User: How does an antibody grip a site that mixes charged side chains, exposed backbone and small hydrophobic patches? The target is a CDGSH iron-sulfur domain-containing protein.

Target sequence: MTDEVIIQYRKNGPYIVKGPAKLVDYEGNEYPITGTVALCRCGGSGNKPFCDGTHRRNGFQAEETLAGRTSQTRPTT

Starting antibody Fv: VH: QVQLQESGPGLVKPSETLSLTCTVSGFSVSSDAHHWVRQAPGKGLEWLGVITPKGGTEYNTPFTSRLTISVDTSKNQFSLKLSSVTAADTAVYYCARLDKEGNVHWGQGTLVTVSS VL: EIVLTQSPDFQSVTPKEKVTITCRASQSVVNVLHWYQQKPDQSPKLLIKHASTLASGIPSRFSGSGSGTDFTLTINSLEAEDAATYYCQQDYIDPITFGQGTKLEIK

Backbone model:
């Protein structure tokens, strides 16, 4: 495994963080990520910040890729 | 009452495409996520993939090159196509609907045998 | 992918006994772990969602516990109709995976 931290967002789904990393809340509490963790992107999880599968049920859609971000300073709507 | 029903050929030849349809009644196919799951004879459950209300699909890793899940809203159906089948694809195929409360509604299942 | 390993694979039990089935995940699934019952020649049926929440219409003798990597399904006072194969399932991290199953037989 590499030392690189990867944050991959799924098409229509959560952010996937592949450690090693630390997840830190606004009070400074830490959750170590030594493997893979799925974080809520849809806003609907009943167990935030973690994904709970709600994105599959609530019709969440987010299909943007980073390709447009390498050629512009602001996204085109 | 009965909300999901699988249909399709029960026998498929090796190397051909397995094609199944799940007809949804009582609810719009576009309102919930819909899954395909299979079970080889005497074996456990294997998830194949899902199509979400907005049409997004996710497939189990071994199937990403061979599996397509699609929806036909005009017929209130969703479908599975699995290409290049072998005897290892012989199984009971289930369709299932995941509702917004997190409940799962299963079809009866249909046996598909891959044999020459 | 997340591998779910159930224990035991098979158990023969006497009616009215308490039965415990375990599911161990290869990495944390937080609480995104569900339990299914499958009776012979029937479709699977959801019993427990998100580790501990009883699904609609499921008798209260079924319960679930655990978080992270270690999960337990408990059947308190087993009934004859509980003879079935039980599966855990996670949908925290793709792909969705099932445990290998635990078959319960009633004496």
């Amino acid at each position: 495994m590499t030392d690189e931290v990867i944050i991959q967002y799924r098409k229509n789904g959560p952010y996937i963080v592949k450690g090693p990393a630390k997840l830190v809340d606004y009070e400074g509490n830490e959750y170590p990520i030594t493997g893979t963790v799925a974080l809520c992107r849809c806003g609907g999880s009943g167990n935030k910040p973690f994904c709970d599968g709600t994105h599959r049920r609530n019709g969440f859609q987010a299909e943007e890729t980073l390709a447009g971000r390498t050629s512009q300073t602001r996204p085109t709507t | 009452q009965v909300q999901l029903q699988e249909s399709g050929p029960g026998l498929v030849k090796p190397s051909e495409t397995l094609s199944l349809t799940c007809t949804v009644s009582g609810f719009s196919v576009s309102s919930d996520a819909h899954h395909w799951v299979r079970q080889a004879p005497g074996k456990g459950l294997e998830w194949l993939g899902v199509i979400t209300p907005k049409g997004g699909t996710e497939y189990n890793t071994p199937f990403t090159s061979r599996l397509t899940i699609s929806v036909d809203t005009s017929k209130n159906q969703f479908s599975l196509k699995l290409s290049s089948v072998t005897a290892a694809d012989t199984a009971v195929y289930y369709c299932a609907r995941l509702d917004k409360e997190g409940n799962v509604h299963w079809g009866q299942g249909t046996l598909v045998t891959v044999s020459s | 992918e997340i591998v779910l390993t159930q224990s035991p694979d098979f158990q023969s039990v006497t009616p009215k006994e308490k039965v415990t089935i375990t599911c161990r995940a290869s990495q944390s699934v937080v609480n995104v772990l569900h339990w299914y019952q499958q009776k012979p020649d029937q479709s699977p049926k959801l019993l427990i969602k998100h580790a501990s929440t009883l699904a609609s219409g499921i008798p209260s003798r079924f319960s679930g516990s655990g978080s992270g990597t270690d999960f337990t399904l408990t059947i308190n006072s087993l009934e004859a109709e509980d003879a079935a194969t039980y599966y855990c399932q996670q949908d925290y991290i793709d792909p969705i995976t099932f445990g290998q199953g635990t078959k319960l037989e009633i004496k």

Expert: It has to cover the hydrophobic patches while finding partners for the polar groups it takes out of water. All structures and binding changes here are computed predictions, not observations. Numbering is sequential along each chain, and binder residues carry VH or VL.

At the start, VL Y92 lies against target V37, A38 and C51, while VL D91 and D94 pair with target arginines. VH P53, K54 and L98 cover the stretch from target R57 to Q61. Each design is built on the best so far, the parent sequence.

User: What do VH K54T and VL D91R do to binding?

Expert: Predicted binding weakens. VH K54 rests on target G59 and Q61, and VL D91 forms a salt bridge with target R56. An arginine there could repel that partner, but the design has no reliable pose, and either swap may be responsible.

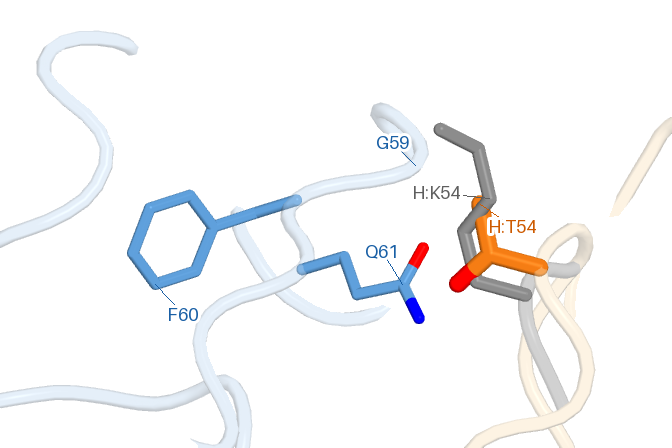
VH K54T beside target G59, F60 and Q61, with the old side chain gray, the new one orange and target residues blue. These views use one predicted model apiece and draw its polar contacts as dashes; the text counts only contacts that most of the models share.

User: Where does a design with VL S28K, V30A, V32W and Y92L land?

Expert: Below the parent sequence in the prediction. VL V30 and V32 touch target F50 and D52, respectively, while VL S28 is peripheral. The new contacts are uncertain, but a leucine side chain cannot hydrogen-bond to the backbone of target A38 as a tyrosine can.

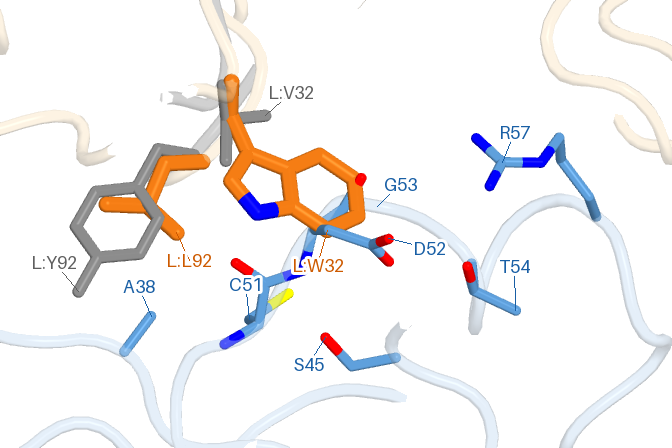
VL Y92L and V32W, overlaid on the parent pose, near target A38, C51 and D52.

User: Is binding tighter, looser or the same with VL N31L and Y92Q?

Expert: Looser, as modelled. VL N31 only grazes target N47, whereas VL Y92 is well packed. Losing the aromatic ring is a plausible cost in both this design and the previous one, though neither isolates it.

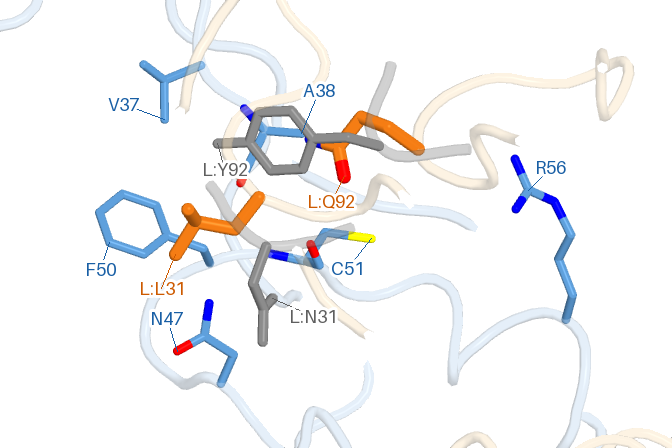
VL Y92Q and N31L near target V37, A38, N47 and C51.

User: What follows from VH E58W with VL D91E, I93R and D94W?

Expert: Weaker computed binding. The swaps remove the charge that links VL D94 to target R10 and R56, lengthen the acid at VL 91, and replace a hydrophobic contact on target T36 with arginine. Two tryptophans near target R56 might also crowd it, but no dependable pose confirms this.

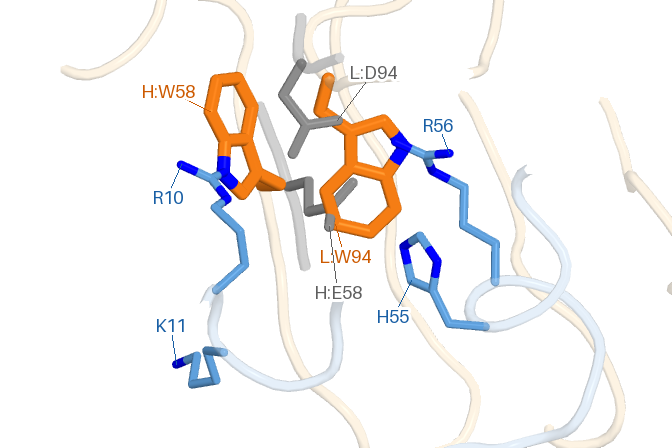
VL D94W and VH E58W, overlaid on the parent pose, near target R10, K11, H55 and R56.

User: How do VL Q27L and D94G compare with the parent sequence?

Expert: They are predicted to rank above it, and both carry forward. VL 27 trades a hydrogen bond to the backbone of target T36 for packing against that residue. VL 94 gives up its salt bridges, and the glycine backbone hydrogen-bonds to target R10.

Nearby, VL I93 shifts from target T36 to I16, and VH T52 settles against target R56. Glycine may let the loop seat more comfortably, though this pair alone cannot assign the credit.

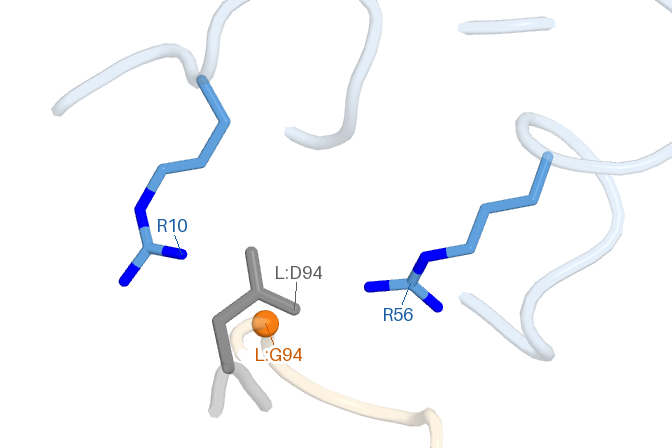
VL D94G beside target R10 and R56.

User: What is the verdict on VH A33D, T52Q, G55N and L98W?

Expert: Much looser predicted binding. VH T52 and L98 lean on target R56 and R57, respectively, and the other two positions make only glancing contact. Larger side chains may not fit around these arginines, but their placement is unresolved.

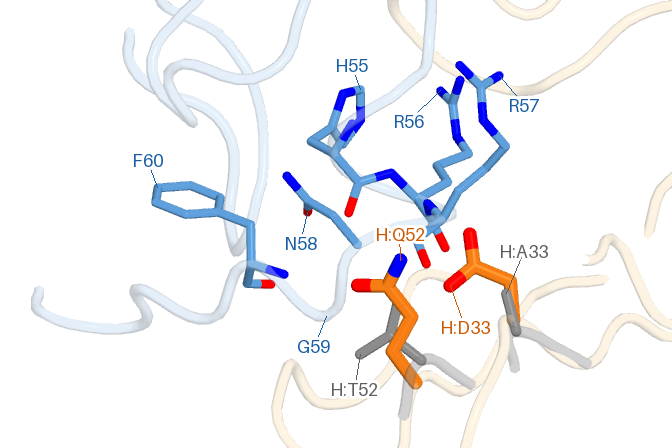
VH T52Q and A33D, overlaid on the parent pose, near target H55, R56 and R57.

User: How do VH T52M and VL N31E affect binding?

Expert: It is expected to weaken. Methionine may be too long for the spot VH T52 occupies against target R56, and VL N31E brings a charge near target N47. Without a trustworthy pose, the cause stays open.

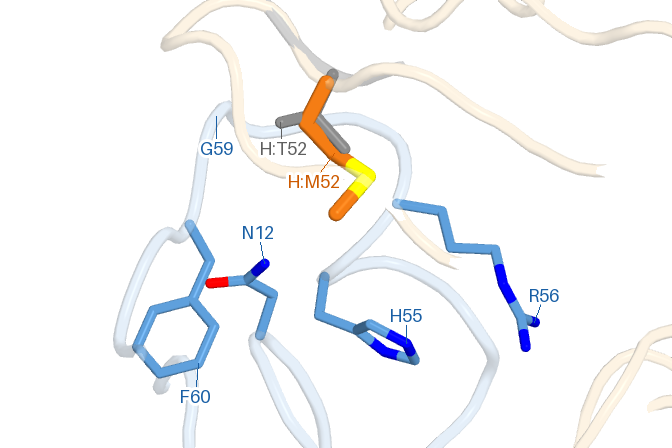
VH T52M near target N12, H55 and R56.

User: Where does VH G56Q with VL V30A, I93F and G94V rank?

Expert: Far below the parent sequence, by prediction. VL I93 fits against target I16 and A38, next to the backbone bond from VL G94 to target R10. Extra bulk could disturb both, although trimming VL V30 beside target F50 or enlarging VH G56 may also matter.

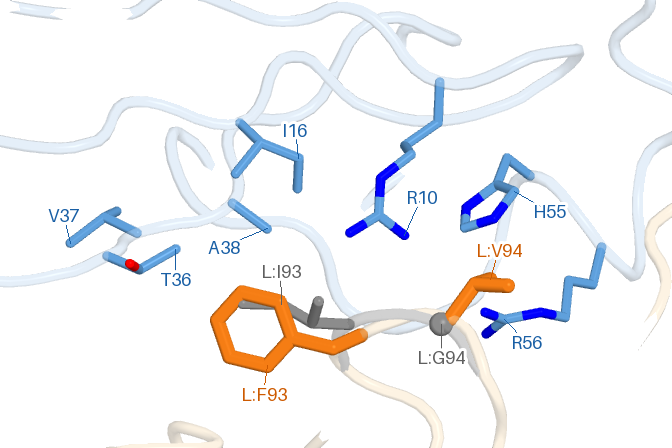
VL I93F and G94V, overlaid on the parent pose, near target R10, I16 and A38.

User: Tighter, looser or unchanged with VH G56D and E58T?

Expert: Much looser, as computed. In the current parent sequence, VH E58 forms a salt bridge with target R56, which threonine cannot keep. The acid added at VH 56, a position near target N12 and Q61, apparently fails to compensate and may carry its own cost.

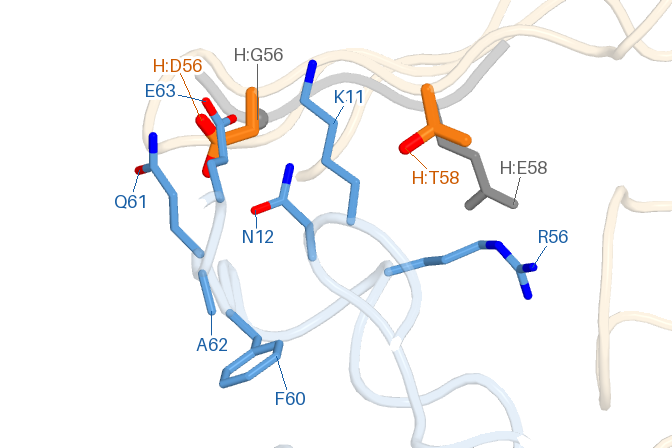
VH E58T and G56D, overlaid on the parent pose, near target N12, R56 and Q61.

User: What is the consequence of VH A33V and K54S?

Expert: Predicted binding becomes far weaker. Serine lacks the long chain that VH K54 lays across target G59 and Q61, while valine adds bulk where VH A33 just reaches target R56 and R57. Either could be the problem.

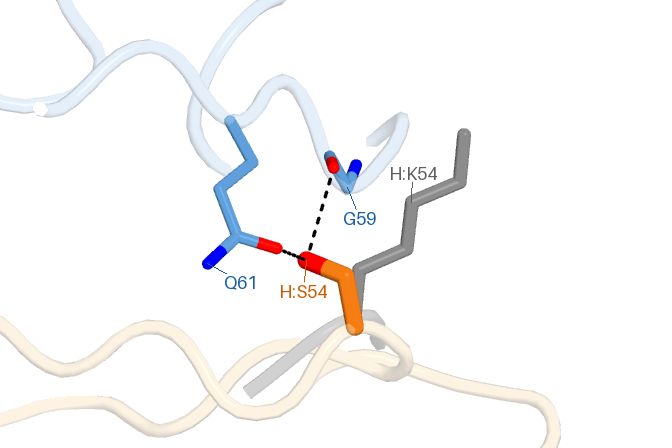
VH K54S beside target G59 and Q61.

User: And where does VH K54S land when paired with VL I96Y?

Expert: Far below the parent sequence in the model. Besides shortening the lysine, this design puts a ring where VL I96 meets target R56. Every design lacking VH K54 has lost ground, which suggests it matters, but each includes a second swap.

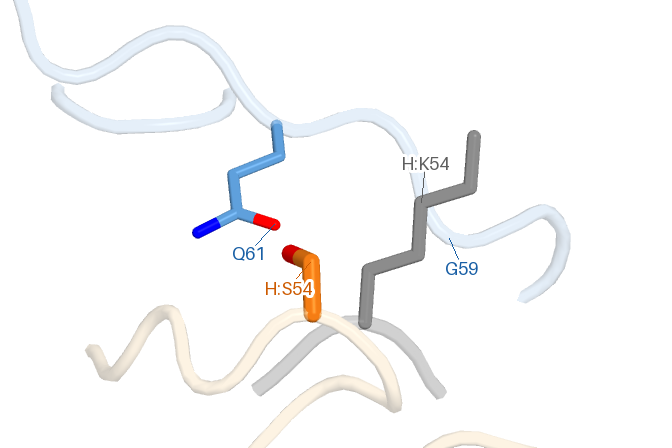
VH K54S, overlaid on the parent pose, beside target G59 and Q61.

User: What is the call on VL L27Y alone?

Expert: Looser predicted binding. VL L27 sits against target T36, and the tyrosine cannot be placed with confidence. This single swap shows that leucine is preferred to tyrosine, perhaps because the larger, rigid ring fits poorly.

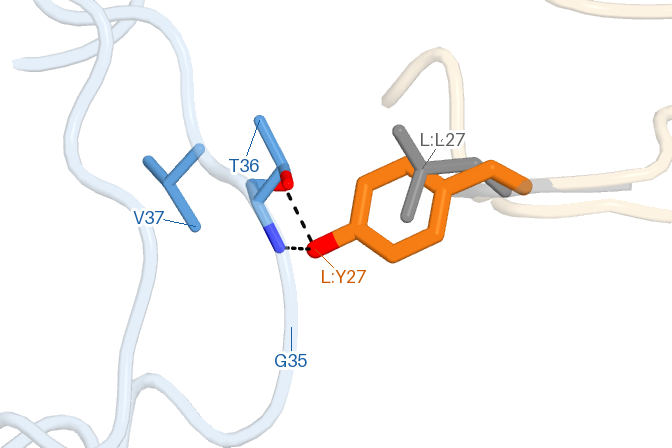
VL L27Y beside target G35, T36 and V37.

User: What happens to binding with VH G55Y and VL I96W?

Expert: It weakens sharply in the prediction. VH G55 only brushes target Q61, and tyrosine there demands space and restricts the backbone. Tryptophan at VL 96 may crowd target R56, as tyrosine might, although neither ring is tested alone.

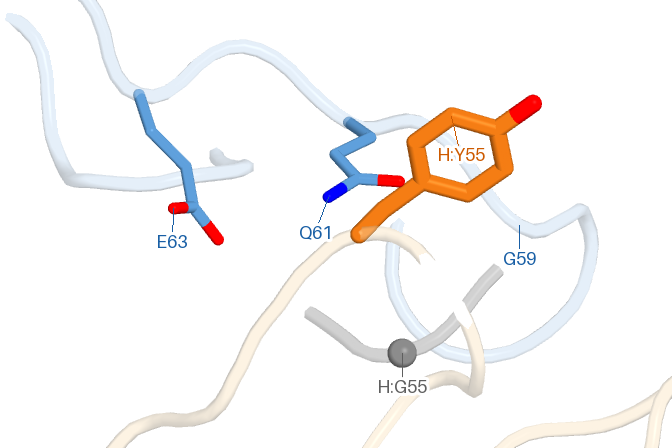
VH G55Y, overlaid on the parent pose, near target G59, Q61 and E63.

User: Where does VH L98D stand against the parent sequence?

Expert: Far above it in predicted binding, so the swap is kept. Leucine offers target R57 only packing, whereas aspartate keeps that contact and adds a salt bridge. VL D91 also pairs with target R57, and VH P53 gains contact with target N58, although VL H50 loses its hydrogen bond to the backbone of target D52.

The gain belongs to this one swap. The likely reason is that covering an arginine costs it water, and an acid repays that cost as leucine cannot.

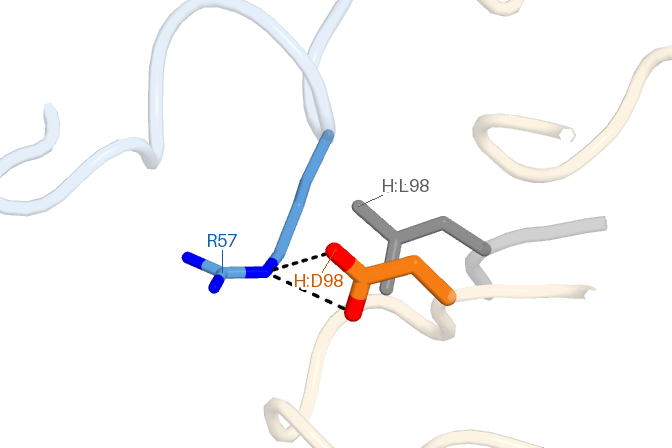
VH L98D beside target R57.

User: What is the verdict on VH G56S and N103T with VL V30T and N31S?

Expert: Tighter, as modelled, and all four join the parent sequence. VH S56 gains a hydrogen bond to target Q61. VL T30, similar to valine in shape, stays against target F50 and hydrogen-bonds to target N47. VL N31 bonds to that residue in the preceding parent sequence, but VL S31 hardly reaches it.

VH 103 has no stable target contact before or after, and VH P53 loses touch with target G59. The small hydroxyl side chains at VH 56 and VL 30 plausibly help, but neither is isolated.

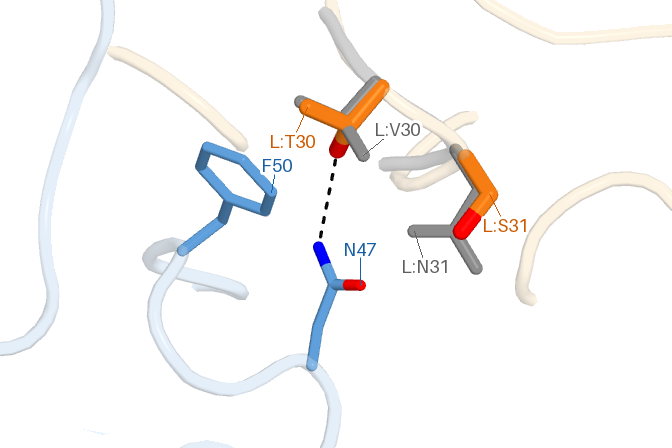
VL V30T and N31S beside target N47 and F50.

User: What effect do VH S56R and VL D91I have?

Expert: Computed binding is far weaker. The design removes the serine that bonds to target Q61 and one of the acids paired with target R57. Its pose is uncertain, but losing an acid and adding a base probably suits this arginine-rich site poorly.

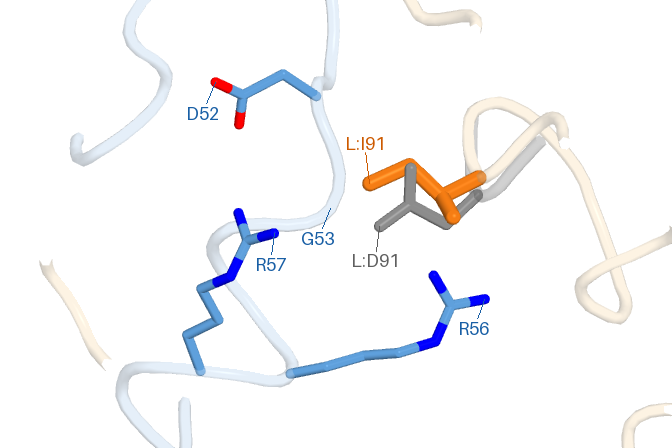
VL D91I near target D52, G53, R56 and R57.

User: Where does VL G94D, restoring the starting residue, land?

Expert: Below the parent sequence in the prediction, so glycine stays. The aspartate keeps the backbone bond to target R10, and both it and VL D91 gain salt bridges to target R56, yet VL I93 loses contact with target I16. This isolates a preference for glycine over aspartate, and suggests that the loop's packing outweighs the extra charge pairs.

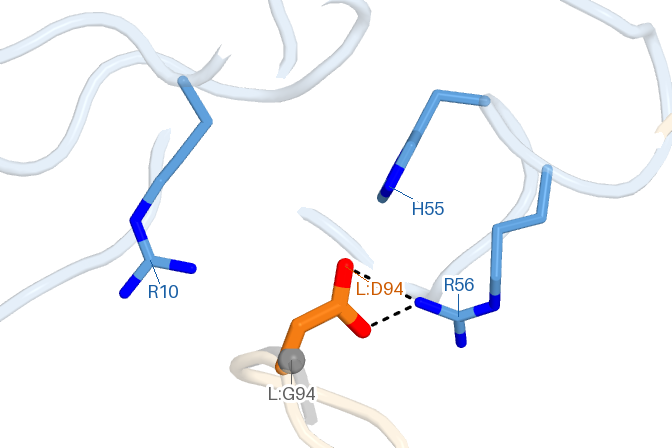
VL G94D near target R10, H55 and R56.

User: Which design is best overall?

Expert: The one carrying VH G56S, L98D and N103T with VL Q27L, V30T, N31S and D94G. It is predicted to bind far better than the start, with moderate confidence in the modelled interface.

Its sequence: VH: QVQLQESGPGLVKPSETLSLTCTVSGFSVSSDAHHWVRQAPGKGLEWLGVITPKGSTEYNTPFTSRLTISVDTSKNQFSLKLSSVTAADTAVYYCARDDKEGTVHWGQGTLVTVSS VL: EIVLTQSPDFQSVTPKEKVTITCRASLSVTSVLHWYQQKPDQSPKLLIKHASTLASGIPSRFSGSGSGTDFTLTINSLEAEDAATYYCQQDYIGPITFGQGTKLEIK

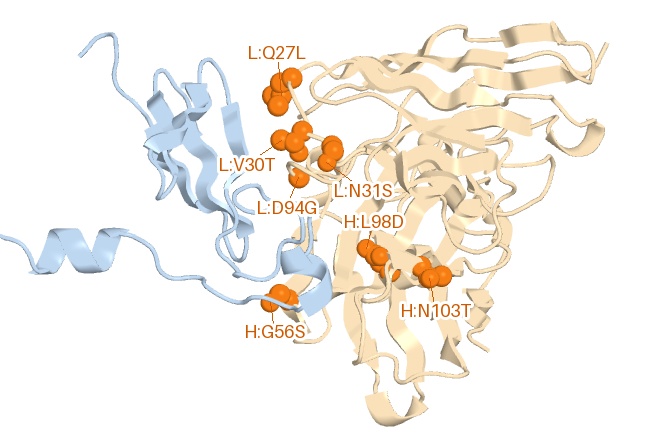
The whole final complex, with the target pale blue, the binder pale orange and side chains that differ from the start as orange spheres.

User: What does this target want from a binder?

Expert: The predictions favor well-placed acids: VH D98 and VL D91 for target R57, and VH E58 for target R56, with VH T52 and VL I96 packed alongside. At VL 94 they favor glycine, whose backbone meets target R10. The evidence is cleanest for VH D98 and VL G94, each tested by a single swap.

More tentatively, they favor an aromatic VL Y92 on target A38 and C51, an aliphatic VL I93 on target I16, and a long VH K54 across target G59 and Q61. Small hydroxyl residues suit VH 56 and VL 30, where they reach target Q61 and N47.

They disfavor tyrosine at VL 27, aspartate at VL 94 despite its salt bridge, and designs that put bulky side chains beside target R56 and R57 or remove the acids at VH 58 and VL 91.